# Interface edits in a minibinder against phospholipase A2

The starting design is a 93-residue minibinder with four helices and an N-terminal loop, modelled against phospholipase A2.

Target sequence: MTRLVGAAAEARPERTLEMKGLLTLAWFLACRSLLELRVMIEKVTRKPALMSYGFYGCYCGWGGQGTPKDGTDWCCWMHDHCYAQLEKKGCNVLTQVYRYRVAWGLVTCERGSLCQMQLCACDQHFVYCLKRNKRSYNPRYQYFPNFLCT

Starting binder sequence: GYFFLFLENDEEFDQMFKDMMKTVKKFLKEAVKSNDEKTKKKLKKREKKIKKAKKIWEKVNGDLKKFLKEVAKLPDDDGLFAGALEQLKALNQ

A model of the two together, with the target as the first chain:
């Protein structure tokens, strides 16, 4: 049963054009932990997550190289390491779903499995770090060319 | 990274490409002023990649998966979308 989804996508030919929206929804559902992070970032920082932090500096977005450019970039460096530790423990940081609440700028991670609690904690600490560094956010680094990271 | 947010808003993608282009042109002016030919060459390649990615986005009509597949075919992969592409590969397993 679990292999039917992958096989259907690859067997694709002509019938799949009408399923464009369904493939988009499947992508969205498969990345649910990143959706939870996006919403958390936006609720805590009040900035659009992708445009503000998706390409920032040397470490925000895809992991990188060099010295972090500033406090915001350092938050991303720490978050990358937090995720890497969870992956070593066998958690899937892209698909693990967790629950949380945000009230008055405070994130409360709900009880769950070890992976759920630790992933939520990685994201919680990250968004608090971004908030603390919001004052020093530098638009020059918003779309910083990665190859300039040394 | 964190690329899945934009399925609903072409205006946000247009703004993203515009701001990416503005940034690369600003760094290009600095590289010209400092006579840094190596950085200038890399920035011109990145400028071309942003332009090609924008055209691809216009052709795929909001299909993010197809966009990433087409961008992966570009000859000068400087890592601009590498994170999203790695996440797409991981999710197809």
């Amino acid at each position: 049963m679990t292999r039917l989804v992958g096989a259907a996508a690859e067997a694709r030919p002509e019938r799949t054009l009408e399923m464009k929206g369904l493939l988009t929804l499947a992508w969205f559902l498969a990345c649910r932990s990143l959706l939870e992070l996006r919403v958390m970032i936006e609720k805590v920082t009040r900035k659009p997550a992708l445009m503000s932090y998706g390409f920032y500096g040397c470490y925000c977005g895809w992991g990188g190289q060099g010295t972090p450019k500033d406090g915001t970039d350092w938050c991303c460096w720490m978050h990358d390491h937090c995720y890497a530790q969870l992956e070593k423990k066998g958690c899937n940081v892209l698909t693990q779903v967790y629950r949380y609440r945000v009230a008055w700028g405070l994130v409360t991670c709900e009880r769950g499995s070890l992976c759920q609690m630790q992933l939520c904690a990685c994201d919680q600490h990250f968004v608090y770090c971004l908030k603390r560094n919001k004052r020093s956010y530098n638009p020059r680094y918003q779309y910083f060319p990665n190859f300039l990271c040394t | 990274g964190y690329f899945f947010l934009f399925l609903e808003n072409d205006e946000e993608f247009d703004q993203m490409f515009k701001d990416m282009m503005k940034t690369v042109k600003k760094f290009l002016k600095e590289a010209v002023k400092s006579n840094d030919e190596k950085t200038k060459k890399k920035l011109k390649k990145r400028e071309k990649k942003i332009k090609k990615a924008k055209k691809i986005w216009e052709k795929v009509n909001g299909d993010l998966k197809k966009f990433l597949k087409e961008v992966a075919k570009l000859p000068d992969d400087d890592g601009l979308f590498a994170g999203a592409l790695e996440q797409l590969k991981a999710l197809n397993q």

Binder helices 1 and 2 lie against target Met51, Phe55 and the stretch from Arg140 to Leu148. Helices 3 and 4 meet target Trp27, helix 4 also reaches Trp62, and the N-terminal loop touches target Leu34 and Leu50.

All structures are computed, and each binding outcome is a prediction from the modelled interface rather than a measurement. Each variant edits the best binder so far, called the baseline.

## Helix 1 and the target's C-terminal stretch

As a result of T23S, K49L and L85G, predicted affinity increases, and this variant becomes the baseline. Binder Ser23 only grazes target Tyr143, where threonine packs, and positions 49 and 85 have no stable contacts before or after. The benefit may be indirect, since binder Phe6 gains target Phe28, Leu35 and Arg38.

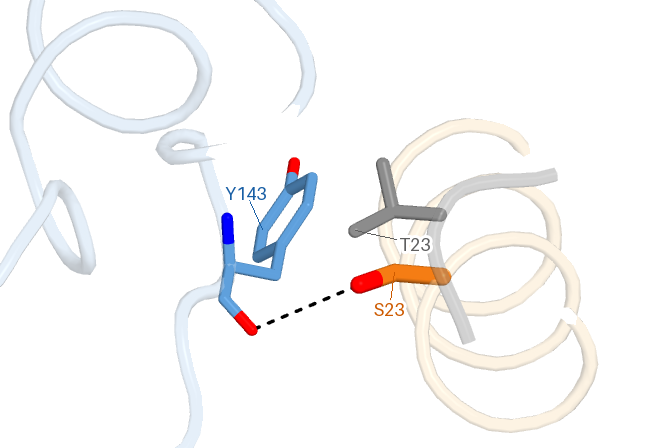
T23S beside target Tyr143, with the old side chain gray, the new one orange and the target blue. Only one of the repeated predictions is pictured each time, with dashes for its possible hydrogen bonds; the text counts only contacts that most of the models share.

For E8I with S23T, predicted binding is essentially unchanged, and the baseline stays. Binder Ile8, in the loop, picks up target Leu50 and Thr23 regains Tyr143, but binder Phe3 and Leu7 lose Leu50, suggesting an even trade.

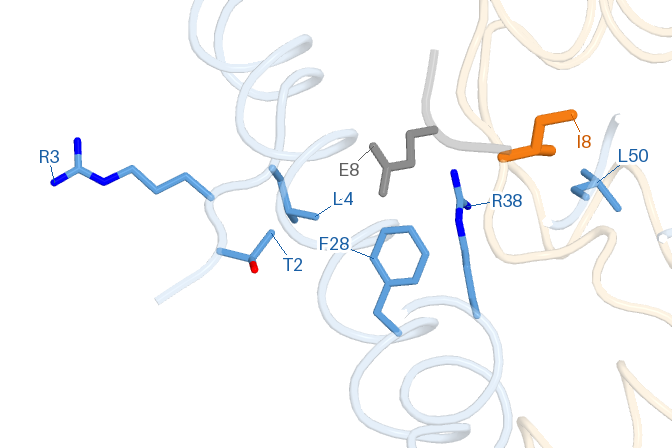
E8I with target Phe28, Arg38 and Leu50.

Predicted affinity after F27L, K42E and L43R stands far below the baseline's. The variant cannot be placed reliably, so its contacts are unknown. The original residues cover target Phe144, Pro145, Phe147 and Leu148, a nonpolar patch that plausibly suits neither a lost ring nor arginine in place of leucine.

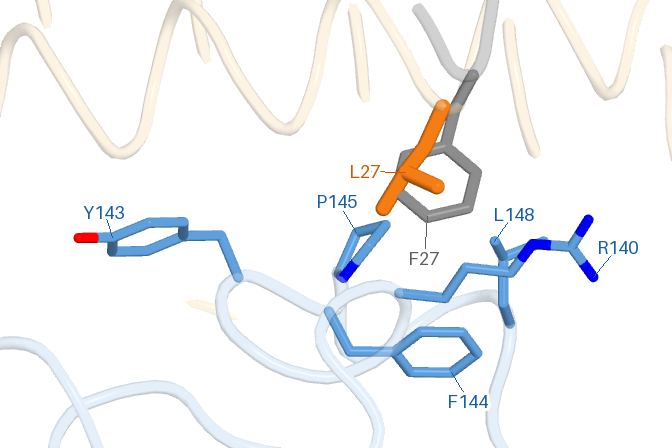
F27L with target Arg140, Phe144, Pro145 and Leu148.

G1L, F27W and D78T are together predicted to be strongly affinity-reducing. Binder Trp27 keeps phenylalanine's partners, but the pose shifts and residue 1 trades hydrogen bonds to target Gly63 and Asp80 for one to Gly61. Binder loop residue 78 also loses its hydrogen bonds to the backbone of target Asn146 and Phe147, so tryptophan cannot be singled out.

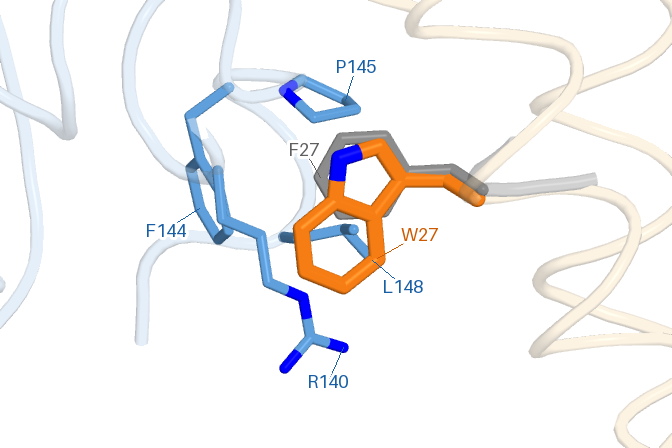
F27W with target Arg140, Phe144, Pro145 and Leu148.

Q15E, S23H and E30D, within helix 1, have a roughly neutral influence on predicted binding and are not kept. Binder Glu15 still rests on target Met51, and Asp30 preserves the salt bridge to Arg140. Binder His23 adds hydrogen bonds to the backbone of target Arg140 and Tyr143, without evident net benefit.

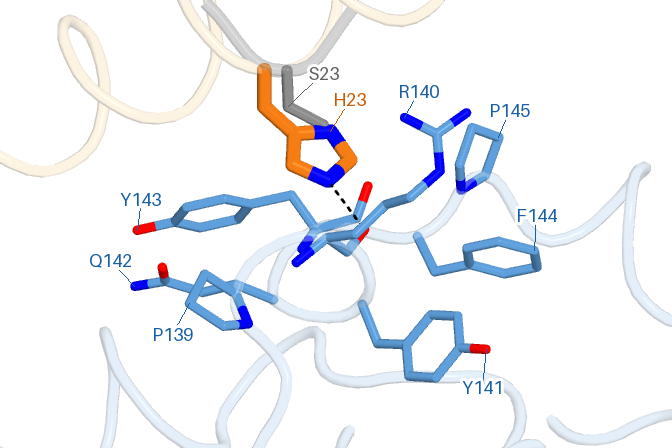
S23H with the target stretch from Pro139 to Pro145.

## Around target Arg38, Met51 and Tyr143

With F4N, F6W and M16L, predicted affinity holds, and the baseline stays. The pose shifts, binder residue 4 leaves target Leu34, and Trp6 only brushes Arg38. Binder Leu16 keeps methionine's partners, target Met51, Phe55 and Tyr143, while Glu12 gains Met51, perhaps offsetting the loop's losses.

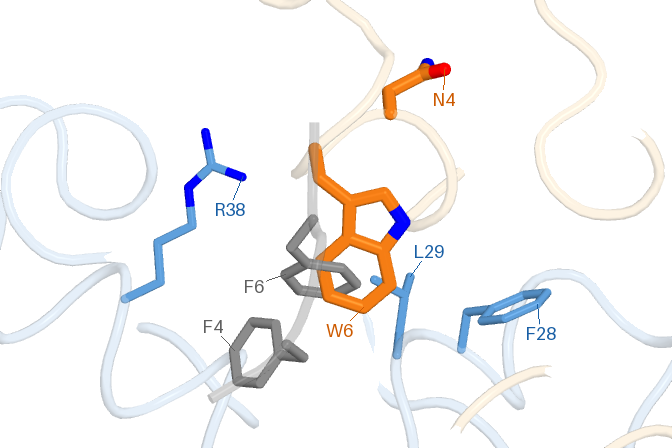
F6W and F4N with target Phe28, Leu29 and Arg38, the old binder laid onto the new pose.

For F6W, N61D and E86I, predicted binding is again about unchanged, and nothing carries forward. Binder Ile86 packs against target Trp62 as glutamate does, and Asp61 has no lasting contact. Binder residue 6 loses its packing and its backbone hydrogen bond to target Arg38, which suggests these are dispensable here.

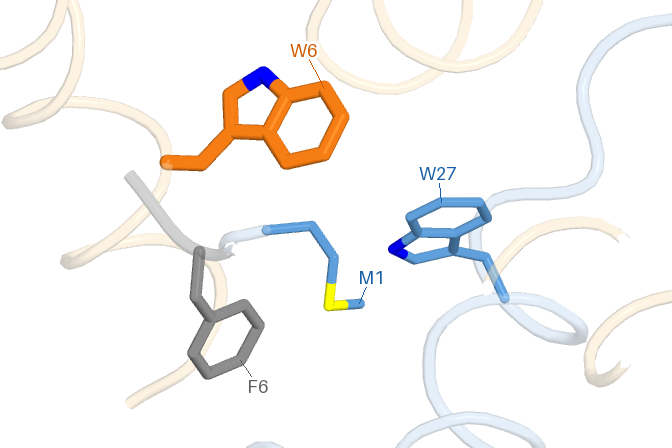
F6W with target Met1 and Trp27, the old binder laid onto the new pose.

Predicted affinity after D14N and Q15M stands above the baseline's, and both edits are kept. Binder residue 14 stays off the interface, Met15 lies against target Met51, and Met16 gains Leu50. A nonpolar partner plausibly suits Met51 better than glutamine or glutamate, although removing the charge at 14 may also contribute.

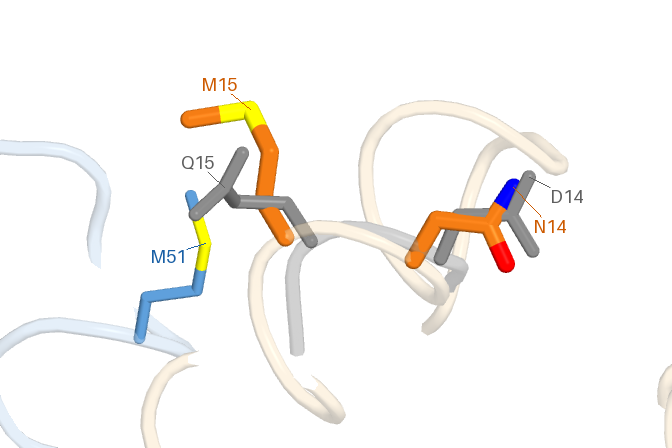
Q15M and D14N with target Met51.

L5I, F6H and E30Q are predicted to be affinity-reducing. Binder residue 5 lets go of target Leu50 and Phe55, and residue 6 of Phe28 and Arg38. Neutral Gln30 on the binder offers target Arg140 a hydrogen bond in place of a salt bridge. Any of these losses could matter.

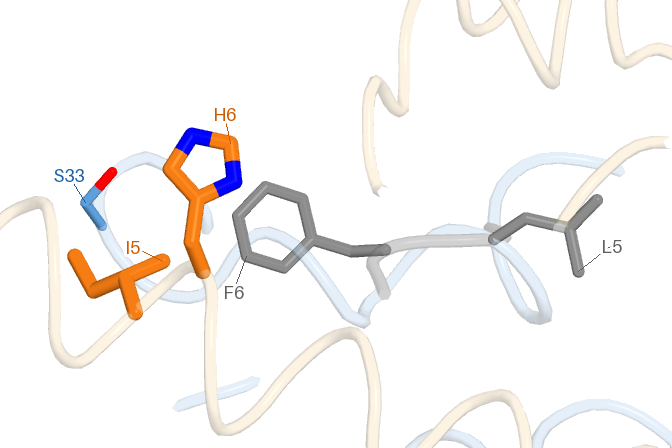
F6H and L5I with target Ser33, the old binder laid onto the new pose.

S23N, F27M and A82G, within helices 1 and 4, disfavor predicted binding. Binder Asn23 retains target Tyr143, but Met27 no longer reaches Arg140 or Leu148, and Gly82 scarcely meets Trp62. A flexible chain probably covers the C-terminal patch less well than a flat ring.

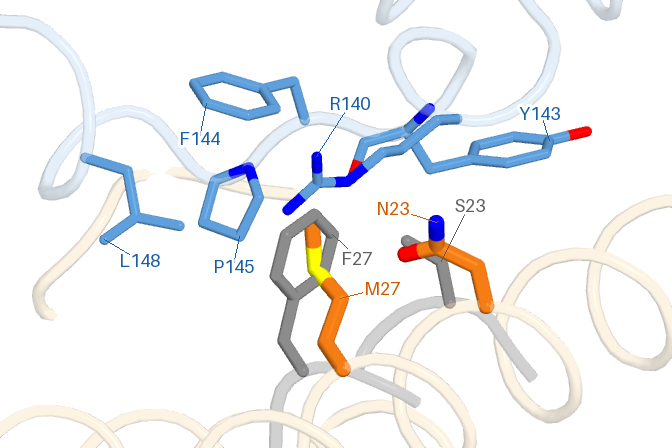
F27M and S23N with target Arg140, Tyr143, Phe144, Pro145 and Leu148.

After F4V and K65F, predicted affinity holds, so the baseline remains. Binder residue 4 moves from target Trp62 and Leu94 to Trp27, Leu34 and Leu35, while residue 65 in helix 3 moves from target Trp27 to Leu23. One set of nonpolar contacts appears to replace another.

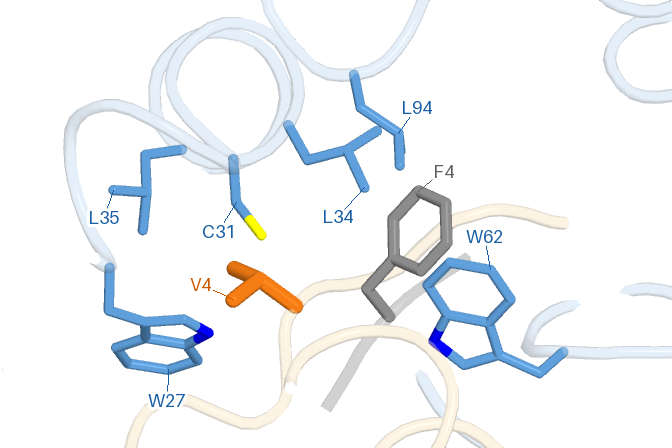
F4V with target Trp27, Leu34, Leu35, Trp62 and Leu94.

For E8H, E12R and M16Y, predicted binding is greatly weakened. Binder Glu8 and Glu12 both form salt bridges with target Arg38; the variant removes both and puts a positive charge nearby. Repulsion is a likely cause, though the bulkier binder Tyr16, which adds target Leu22 and Leu25 in a different pose, may share responsibility.

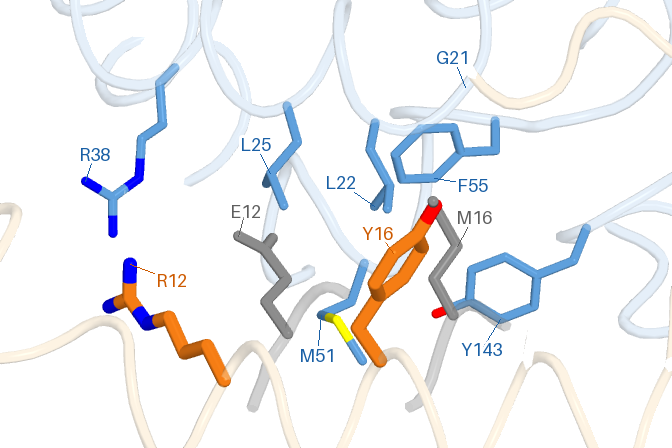
M16Y and E12R with target Leu22, Leu25, Arg38, Met51, Phe55 and Tyr143.

## The binder's N-terminal loop

Predicted affinity after F4I, L7E and E58K stands above the baseline's, and all three carry forward. In a shifted pose, binder Ile4 settles among target Arg38, Ala49, Leu50, Tyr53 and Gly54, away from phenylalanine's site at Trp62 and Leu94. Binder residue 7 exchanges packing on target Leu50 for a salt bridge to Arg38. Residue 58 makes no stable contact, so the loop edits are the likelier contributors.

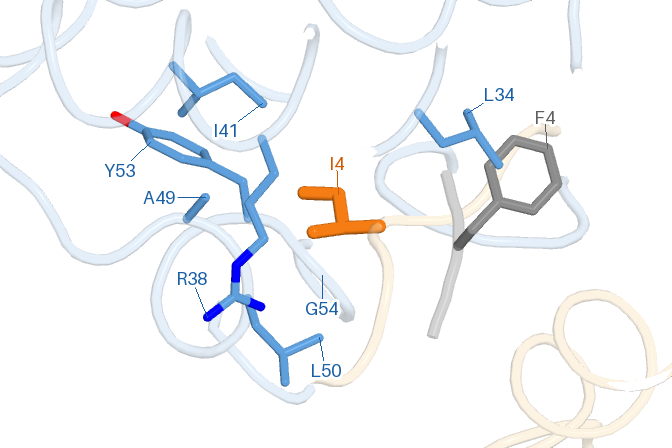
F4I with target Arg38, Ala49, Leu50, Tyr53 and Gly54.

Y2L with L91V is predicted to be affinity-reducing. Binder residue 2 loses target Tyr83 and its backbone hydrogen bonds to Gly61 and Trp62, and the shorter Val91 reaches Ala30 instead of Trp27 and Cys31. The pose shifts and binder Ile4 loses much of its site, suggesting that Tyr2 may help anchor the loop.

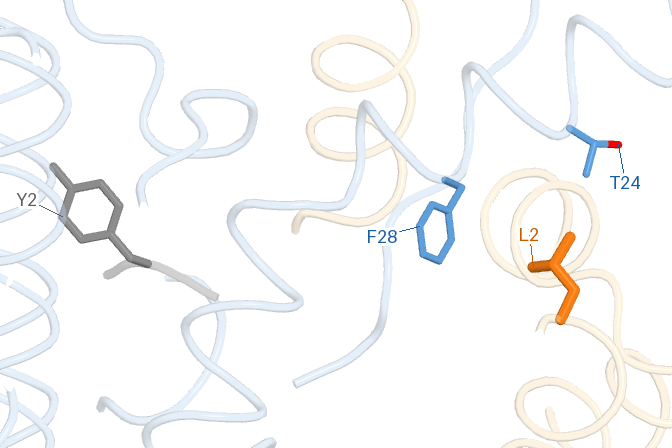
Y2L with target Thr24 and Phe28, the old binder laid onto the new pose.

L5P and D78E, both within loops, have a roughly neutral influence on predicted binding and are not kept. Binder Pro5 retains target Leu34, Leu35 and the backbone hydrogen bond to Arg38. Binder Glu78 loses aspartate's hydrogen bonds but still touches target Phe147, and new contacts with Tyr143 may compensate.

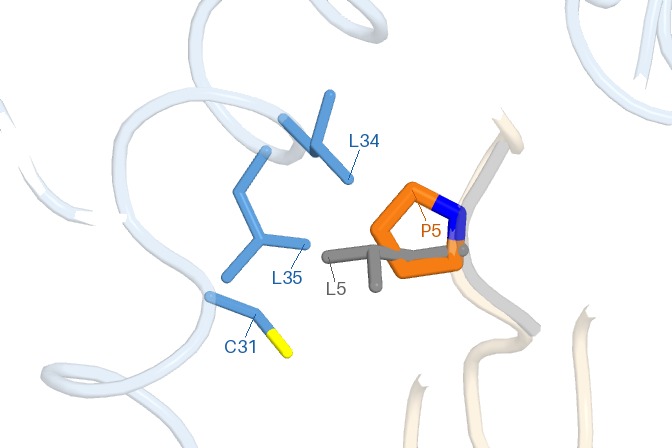
L5P with target Cys31, Leu34 and Leu35.

As a result of F3L, S23K and E86Q, predicted affinity decreases sharply. In the baseline, binder Phe3 and Glu86 both lean on target Trp62, and Ser23 on Tyr143. No dependable pose emerges for the variant, so contacts cannot explain the drop.

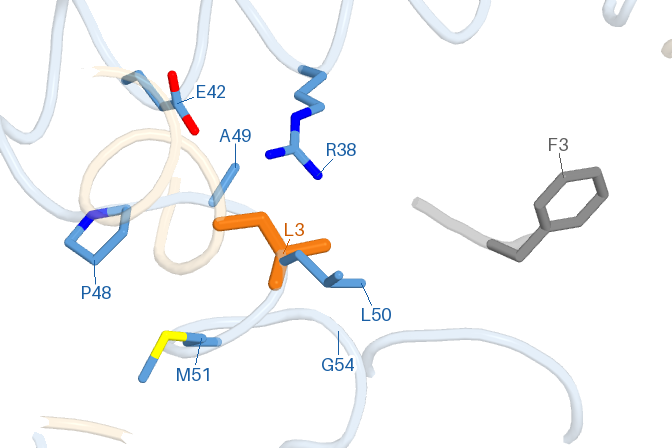
F3L with target Arg38, Glu42, Leu50 and Met51, the variant laid onto the earlier design's pose.

For F6Y, E7Q and L64F, predicted binding is weakened. The pose shifts, binder Tyr6 leaves target Leu50 and Phe55, and Gln7 loses the Arg38 salt bridge. Binder Phe64 keeps leucine's contact with target Trp27, which points tentatively to the loop edits.

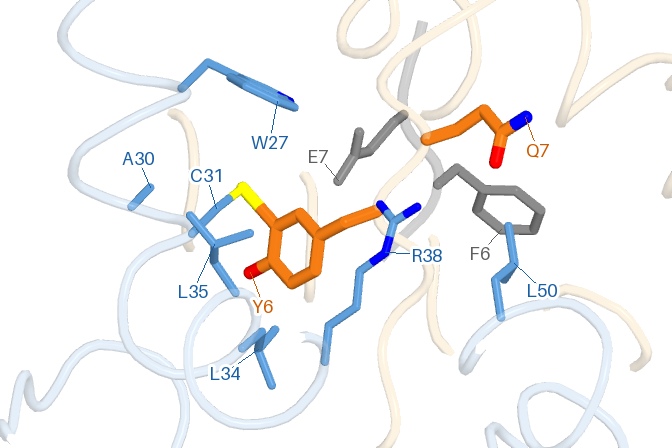
F6Y and E7Q with target Leu34, Arg38 and Leu50.

## The whole interface

The best design carries F4I, L7E, D14N, Q15M, T23S, K49L, E58K and L85G, and its predicted binding is far better than the starting design's.

Final binder sequence: GYFILFEENDEEFNMMFKDMMKSVKKFLKEAVKSNDEKTKKKLKKREKLIKKAKKIWKKVNGDLKKFLKEVAKLPDDDGLFAGAGEQLKALNQ

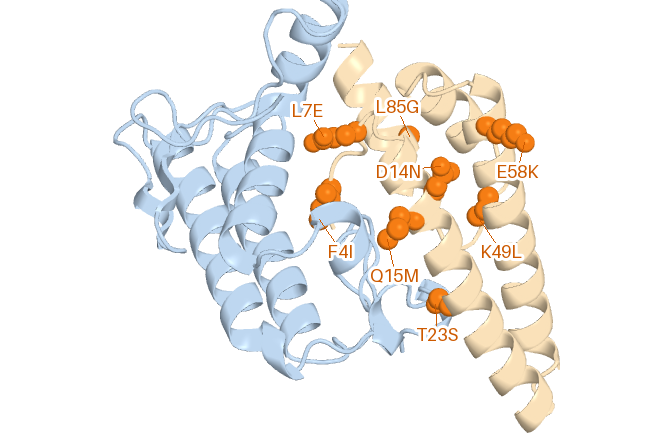
The final complex, with the target pale blue, the binder pale orange and side chains that differ from the start as orange spheres.

Because the edits come in groups, preferences at single positions are inferences. The predictions favor acidic binder residues at 7 and 12 beside target Arg38, and either glutamate or aspartate at 30 beside Arg140. They also favor nonpolar cover: binder Phe27 and Leu43 on the target's C-terminal patch, Met15 on Met51, Ile4 near Leu50 and Tyr53, and Leu91 on Trp27. Aromatic residues at binder positions 2 and 3 appear to hold the loop near target Trp62.

Binder position 23 accepts serine, threonine or histidine, and positions 4 to 6 tolerate some substitutions as the loop rearranges. The predictions argue against placing positive charge near target Arg38, neutralizing the binder's salt-bridging acids, replacing its Phe27, or trimming its Tyr2 and Phe3 to leucine.